The starting design was a 72-residue minibinder, two helices joined by a loop, with no reliably modelled position on its target, a RuvC-like resolvase from Caudoviricetes. All structures and outcomes here were computed, and none was measured.

Target sequence: MTLRILGVDPSLTATGLAKLTIDNTTVLGDGLSDEQHAQLCQVQTTTVHSTPNLKDPITKAPLPNQMRLRVQRLVAVRRQILRAAQGCDIVLVEELFASNNSTQASLMDRSHLAGSLCEHLYAAGIPCIVVHNKRVKKFATDNGNADKTAVAVGMSKLWGDRVTPHGDDEFDALALATMGGIRLARHRLPIRVLEHHLHVVAGIDWTDYEDKITW

Starting binder sequence: LKPYSSFPGISREEFEDIQEFYEQQFQAFEERFNKPLDLFGSEGDEEFKAEYKRDYDEMLQFYLELINEARA

The two are predicted to dock like this:
Amino acid sequence: MTLRILGVDPSLTATGLAKLTIDNTTVLGDGLSDEQHAQLCQVQTTTVHSTPNLKDPITKAPLPNQMRLRVQRLVAVRRQILRAAQGCDIVLVEELFASNNSTQASLMDRSHLAGSLCEHLYAAGIPCIVVHNKRVKKFATDNGNADKTAVAVGMSKLWGDRVTPHGDDEFDALALATMGGIRLARHRLPIRVLEHHLHVVAGIDWTDYEDKITW
Amino acid sequence: LKPYSSFPGISREEFEDIQEFYEQQFQAFEERFNKPLDLFGSEGDEEFKAEYKRDYDEMLQFYLELINEARA
Repeated sequence: MTLRILGVDPSLTATGLAKLTIDNTTVLGDGLSDEQHAQLCQVQTTTVHSTPNLKDPITKAPLPNQMRLRVQRLVAVRRQILRAAQGCDIVLVEELFASNNSTQASLMDRSHLAGSLCEHLYAAGIPCIVVHNKRVKKFATDNGNADKTAVAVGMSKLWGDRVTPHGDDEFDALALATMGGIRLARHRLPIRVLEHHLHVVAGIDWTDYEDKITW
Repeated sequence: LKPYSSFPGISREEFEDIQEFYEQQFQAFEERFNKPLDLFGSEGDEEFKAEYKRDYDEMLQFYLELINEARA
């Protein structure tokens, strides 16, 4: 049986995705070489981009009546995310919060994407775990206030050459997927799990996965 | 999908550039969809590709309509 875990860092312009694919049938024991153990888990990252169609391409002026275009863009991004989530045992999504750096329009778009995604995951019977961004930072760096560079360094140290994430969104998604991997199949991962990793994972509310809640 | 003549506020060059940009985005989707990785599932899910293409074309058409209206 193969375990599939998807991490999602939702963003209307550039959504980060990370998927772990884990062999859960091989009996763990003294007979596995390091190479055979490393083959138990595959990791991939990618970015889902939207079209940049909120402005006139020549004048750069905002287009009127943009709601339909924003919704169409959201639907296209959400469909790609849901395709990646197909057959997954769990999806972990970064929780979105208003910040001083967020515009009202940007916050509205991100909230619509996250809400639509979670609604469709529940309708499909796929457990969805929402994780605060401070937990993502704490997981990657042992510092809940770390910047994006520190997160990228922490996740690169953890996974080494097994994956080459591109940009901040893919590193955040990788952290989310890794949390799921530790929860579901810790000893099948080709990573050195440290105490701060275990602490973060233990603090997450796994109820939606454990109860397999659907809508 | 309507021809460029349906959008008098958009030049032929602009129309073709916008179409090319959208086609490149769809090609990037197909490349991810066709990779032998299970991130996006198997190649040849024709129903999903057709649904995505239909939504993509509707989005492109509406984008062109908005530009044309804004310039009127």

The starting design served as the current lead for round 1, in which F21L, in the binder's first helix, was predicted to be deleterious. Leucine kept the site hydrophobic without the aromatic ring, but neither version had a dependable pose, so contacts could not explain the loss.

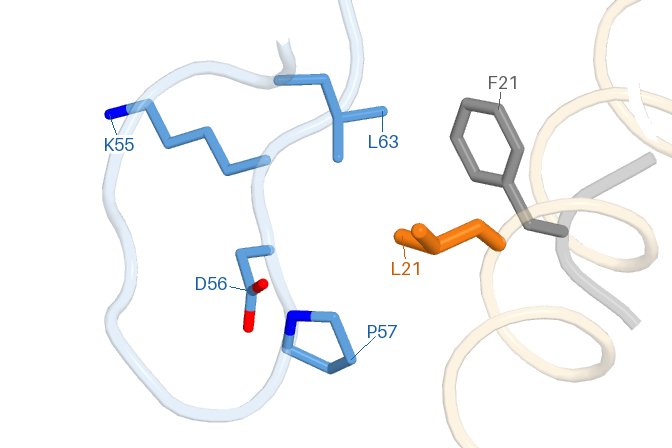
F21L is shown with the old binder laid onto the new pose, the old side chain gray, the new one orange, and target Lys55, Asp56, Pro57 and Leu63 blue. The close-ups each come from a single predicted structure, whose polar contacts are dashed; some don't hold up in repeat predictions, and the text doesn't count them.

Round 2 combined F29L and F40H in the first helix, and predicted affinity fell. One phenylalanine became smaller and the other more polar. The binder's placement remained uncertain, and neither mutation could be blamed alone.

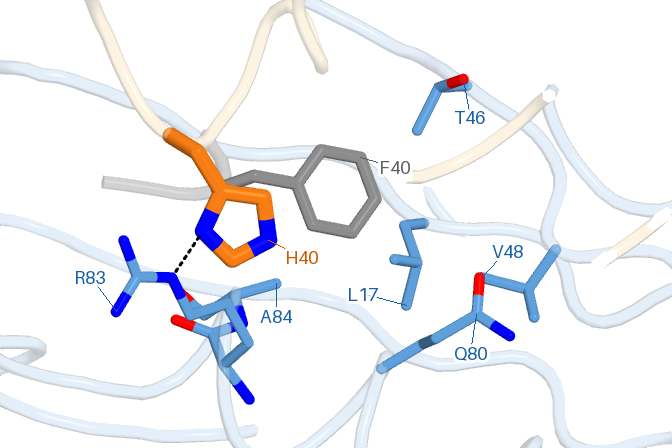
F40H is shown with target Leu17, Thr46, Arg83 and Ala84.

In round 3, D38Q gave a predicted loss. It replaced a negative charge near the end of the first helix with a neutral amide, without settling the binder on the target.

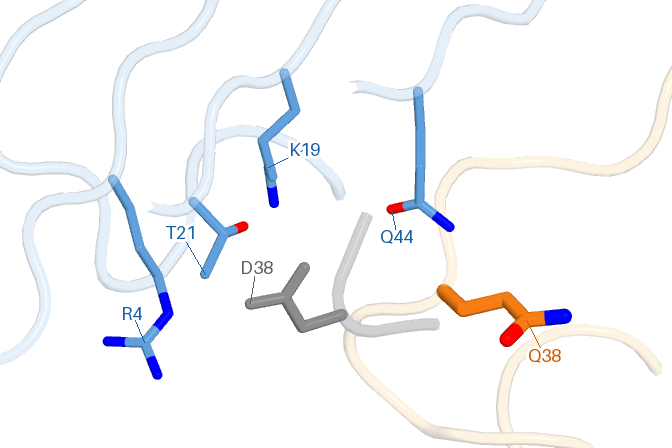
D38Q appears with target Arg4, Lys19, Thr21 and Gln44.

A70Y, in round 4, lowered predicted affinity. A bulky phenol replaced a helix-friendly alanine near the end of the second helix, although what it might touch was unresolved.

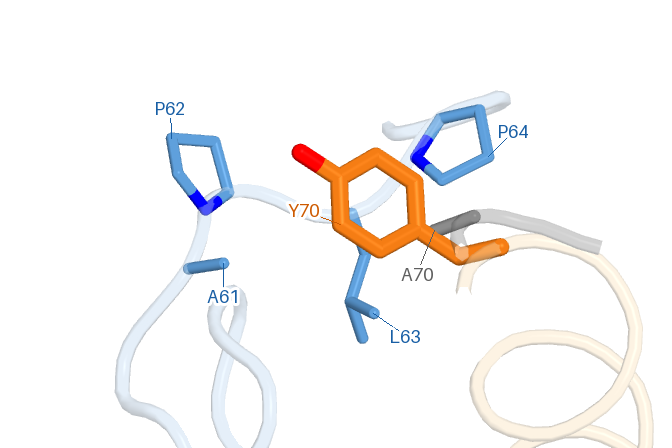
A70Y is drawn with target Ala61, Pro62, Leu63 and Pro64.

Round 5 tried D55E in the second helix, which was predicted to be deleterious. Glutamate carried the same charge one carbon farther out, but no trustworthy contacts showed why that mattered.

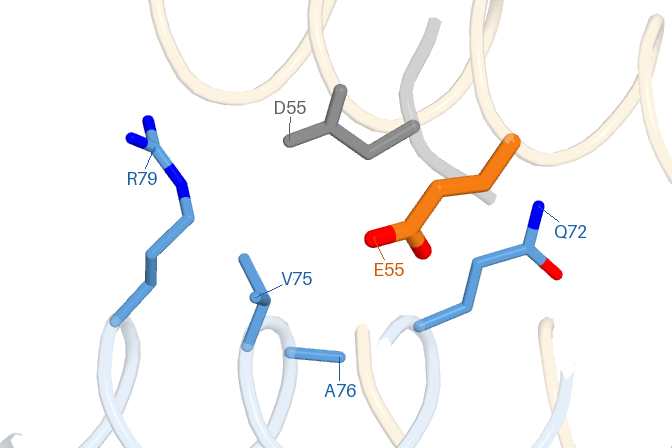
D55E is shown with target Gln72, Val75, Ala76 and Arg79.

F21S, in round 6, was predicted to be neutral and was not kept. Exchanging the first-helix ring for a small polar side chain left the pose undetermined.

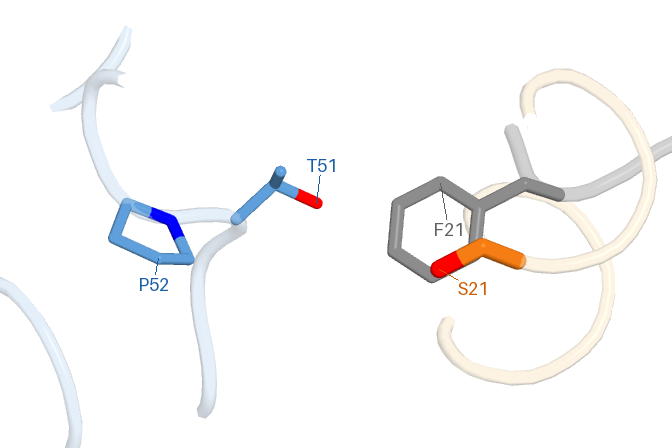
F21S appears with target Thr51 and Pro52.

With Y56F in round 7, predicted affinity stayed about level. Removing this second-helix hydroxyl produced no clear binding arrangement, and the current lead retained its tyrosine.

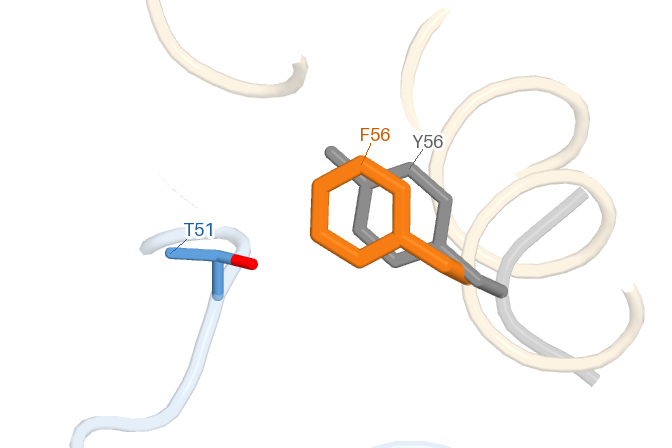
Y56F is drawn with target Thr51.

Round 8 introduced R32M, for a predicted loss. Methionine preserved a flexible chain in the first helix while removing the positive charge, and the interface stayed undefined.

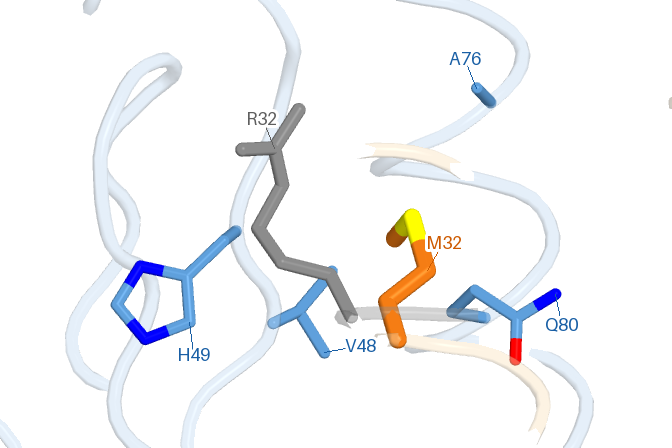
R32M is shown with target Val48, His49, Ala76 and Gln80, the old binder overlaid on the new pose.

In round 9, F40R was predicted to be deleterious. It put a charge in place of the hydrophobic ring ending the first helix. That site may prefer a nonpolar residue, though neither version was placed well enough to tell.

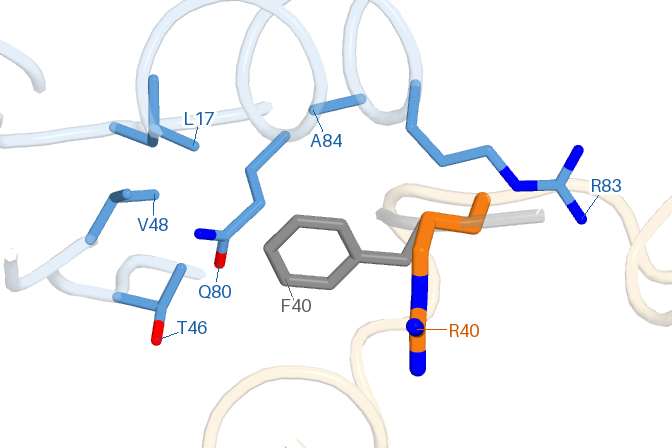
F40R appears with target Leu17, Thr46, Gln80 and Arg83.

Round 10 tested F21W, and predicted affinity fell. With both the larger tryptophan and the smaller leucine unfavorable, yet serine neutral, binder position 21 followed no simple size trend, and there was no credible pose to explain the pattern.

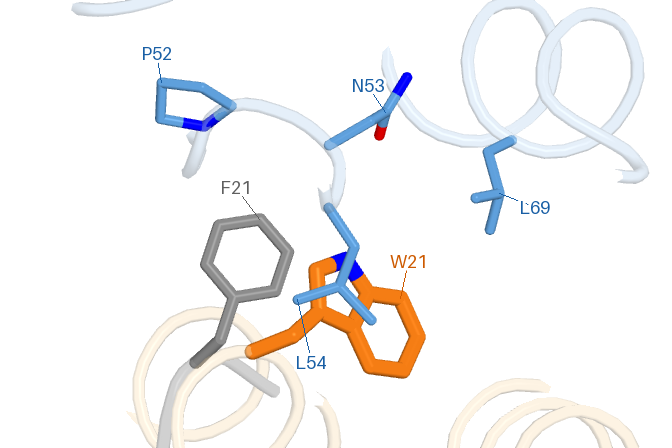
F21W is drawn with target Pro52, Asn53, Leu54 and Leu69, the old binder overlaid on the new pose.

Y22S and L66E, paired in round 11, brought a predicted loss. The first helix gave up an aromatic ring and the second traded a hydrophobic residue for an acid. Their effects could not be separated, and the binder remained unplaced.

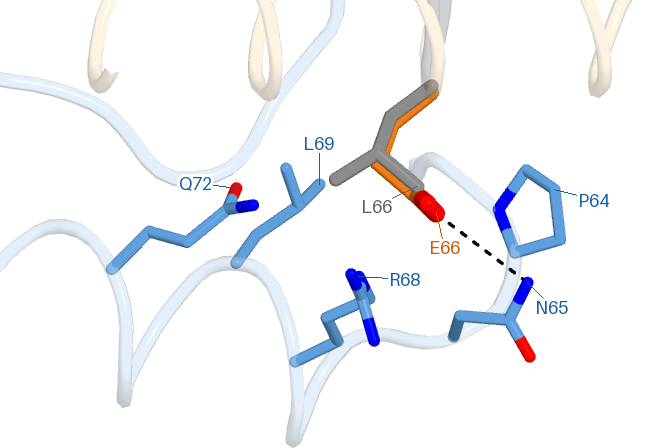
L66E is shown with target Asn65, Arg68 and Leu69, the old binder overlaid on the new pose.

In round 12, L66F was predicted to be deleterious. Phenylalanine kept this second-helix site nonpolar while adding bulk, but no reliable contacts accounted for the result. The starting design was still the current lead.

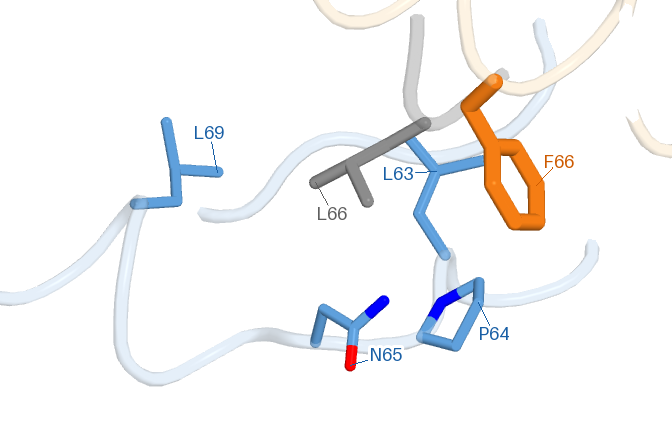
L66F appears with target Leu63, Pro64, Asn65 and Leu69.

Round 13 made P36N, late in the first helix, and predicted affinity rose sharply. The binder now had a well-defined pose, in which its Asn36 lay against Gln44 and Thr46 on a target strand and hydrogen-bonded to both. Proline lacks a backbone NH and a polar side chain, so asparagine may have both eased the helix and supplied a partner for these polar residues. This variant became the current lead.

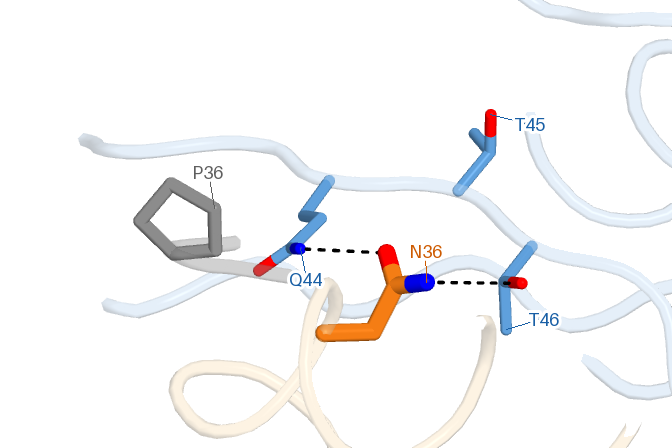
P36N is drawn with target Gln44, Thr45 and Thr46, the old binder overlaid on the new pose.

Round 14 added G44W, in the binder's loop, and predicted affinity fell steeply. Binder Gly44 had only grazed target Arg83, yet with tryptophan there the complex could no longer be modelled with confidence. The turn may need glycine's backbone freedom or lack room for an indole ring. Glycine was retained.

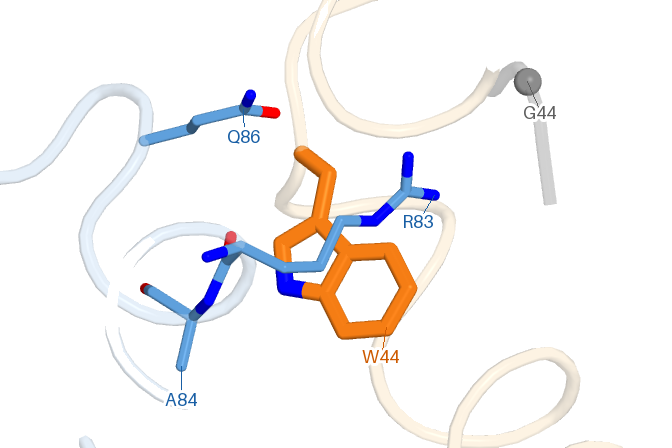
G44W is shown with target Arg83, Ala84 and Gln86, the variant overlaid on the earlier design's pose.

Y52M, in round 15, was predicted to be beneficial. In the binder's second helix, Tyr52 had rested against target Ala76 and Gln80, with a hydrogen bond to the latter. Met52 gave up that bond but touched both residues and reached target Arg79 too, suggesting that a flexible nonpolar chain fitted this helical surface better than a rigid ring. Elsewhere, binder Asp38, Glu51 and Asp55 gained contact with target Gln44, Arg79 and Ala76, respectively. Binder Phe40 and Tyr63 lost their respective packing with target Gln80 and Leu69, and binder Glu14 no longer sat near the like-charged target Asp56. Y52M joined P36N in the current lead.

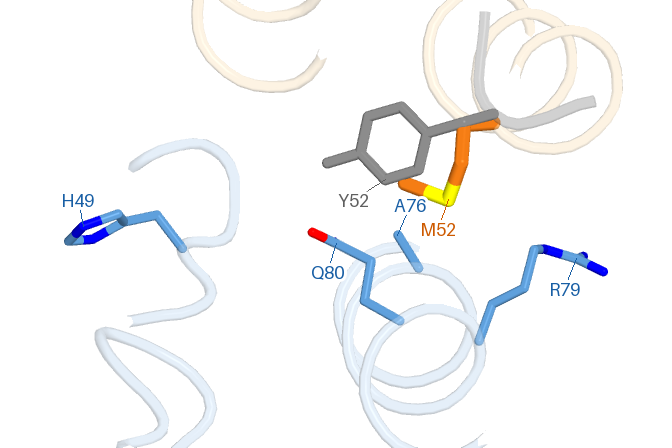
Y52M appears with target His49, Ala76, Arg79 and Gln80.

In round 16, R32L in the first helix was predicted to be neutral. Binder Arg32 had hydrogen-bonded to the backbone of target Thr47 and leaned on His49, whereas leucine merely brushed target Thr46, Thr47, Val48 and Gln80. Binder Tyr63 regained target Leu69, but binder Asp38 and Asp55 lost their new contacts and Glu14 again approached target Asp56. The arginine's contacts were apparently dispensable or offset in this setting. The mutation was not carried forward.

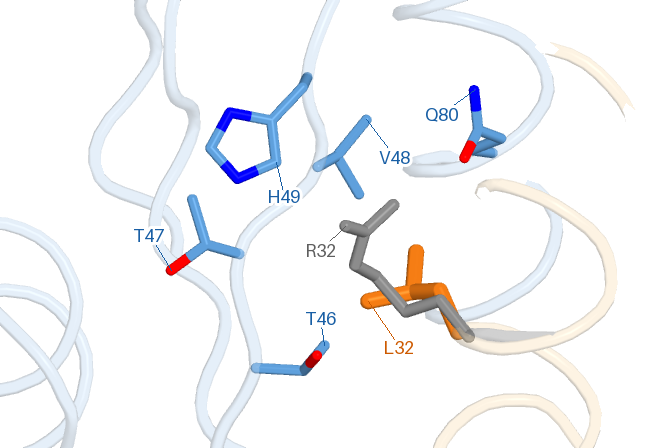
R32L is drawn with target Thr46, Thr47, Val48, His49 and Gln80.

F48E, in round 17, produced a large predicted loss. From the second helix, binder Phe48 had covered target Arg79, Gln80 and Arg83. Glutamate still touched both arginines and formed a salt bridge with Arg79, but lost Gln80, which binder Phe40 picked up. Binder Arg32, Asp38 and Met52 also lost packing with target His49, Gln44 and Arg79, respectively. A charge pair probably could not replace a broad ring lying along the nonpolar stems of these target side chains. The current lead kept Phe48.

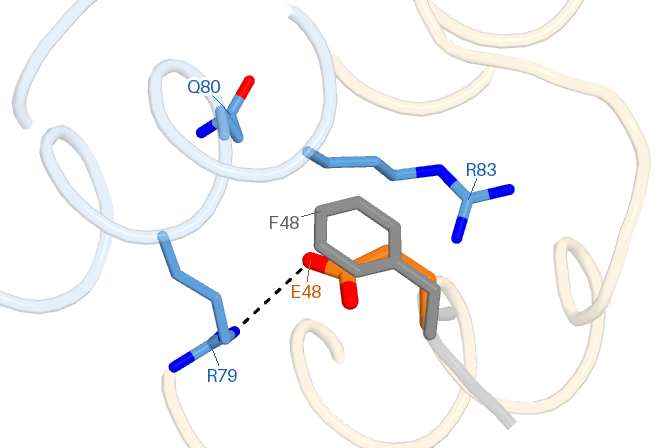
F48E is shown with target Arg79, Gln80 and Arg83.

Round 18 combined D45A and F62T in the second helix, for a predicted gain. Binder position 45 made only glancing contact with target Arg83 before and after. Binder Thr62 preserved the phenylalanine's contacts with target Arg68, Leu69 and Gln72 and added a hydrogen bond to Gln72. Binder Gln25 switched from packing to hydrogen bonding with target Thr51, binder Tyr63 met target Leu69, and binder Glu14 came close to the like-charged target Asp56. A small hydroxyl-bearing residue may suit the partly polar patch around Gln72, but neither mutation was tested alone, so the credit belonged to the pair. Both were kept.

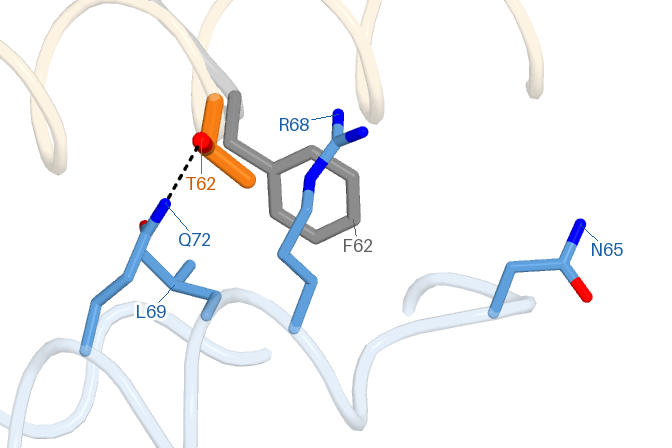
F62T appears with target Asn65, Arg68, Leu69 and Gln72.

The best design overall carried P36N, D45A, Y52M and F62T, with a confidently modelled interface and a large predicted gain over the start.

Final binder sequence: LKPYSSFPGISREEFEDIQEFYEQQFQAFEERFNKNLDLFGSEGAEEFKAEMKRDYDEMLQTYLELINEARA

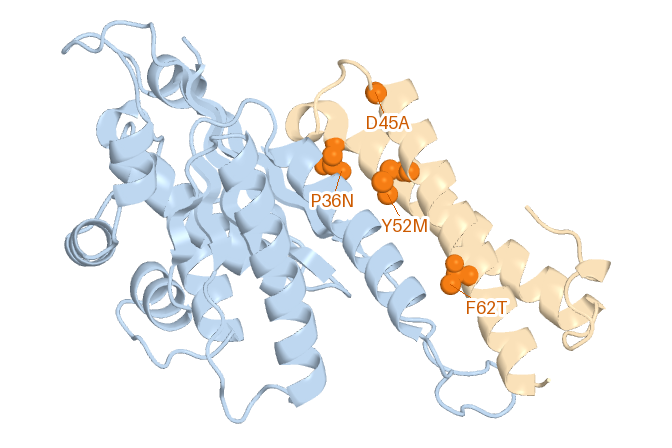
The whole final complex is shown with the target pale blue, the binder pale orange and the side chains that differ from the start as orange spheres.

Along the target's strands, the predictions favored a hydrogen-bonding residue at binder position 36, where asparagine met target Thr46 while the nearby binder Asp38 bonded to target Gln44. The binder's hydrophobic Leu39 and Phe40 covered target Leu17, and its loop backbone hydrogen-bonded to target Arg83. Against the target helix bearing Ala76, Arg79, Gln80 and Arg83, the favored binder residues were an aromatic at 48 and a flexible nonpolar chain at 52, with the acids Glu51 and Asp55 pairing with target Arg79. Farther along, binder Met59, Tyr63 and Leu66 gathered around target Leu69, and the small, polar Thr62, favored together with Ala45, bonded to target Gln72. Many of these supporting contacts were seen in the model without being tested individually.

The predictions argued most strongly against proline at binder position 36, tryptophan in place of the loop glycine at 44, and an acid in place of the ring at 48, even with target arginines there to pair with it.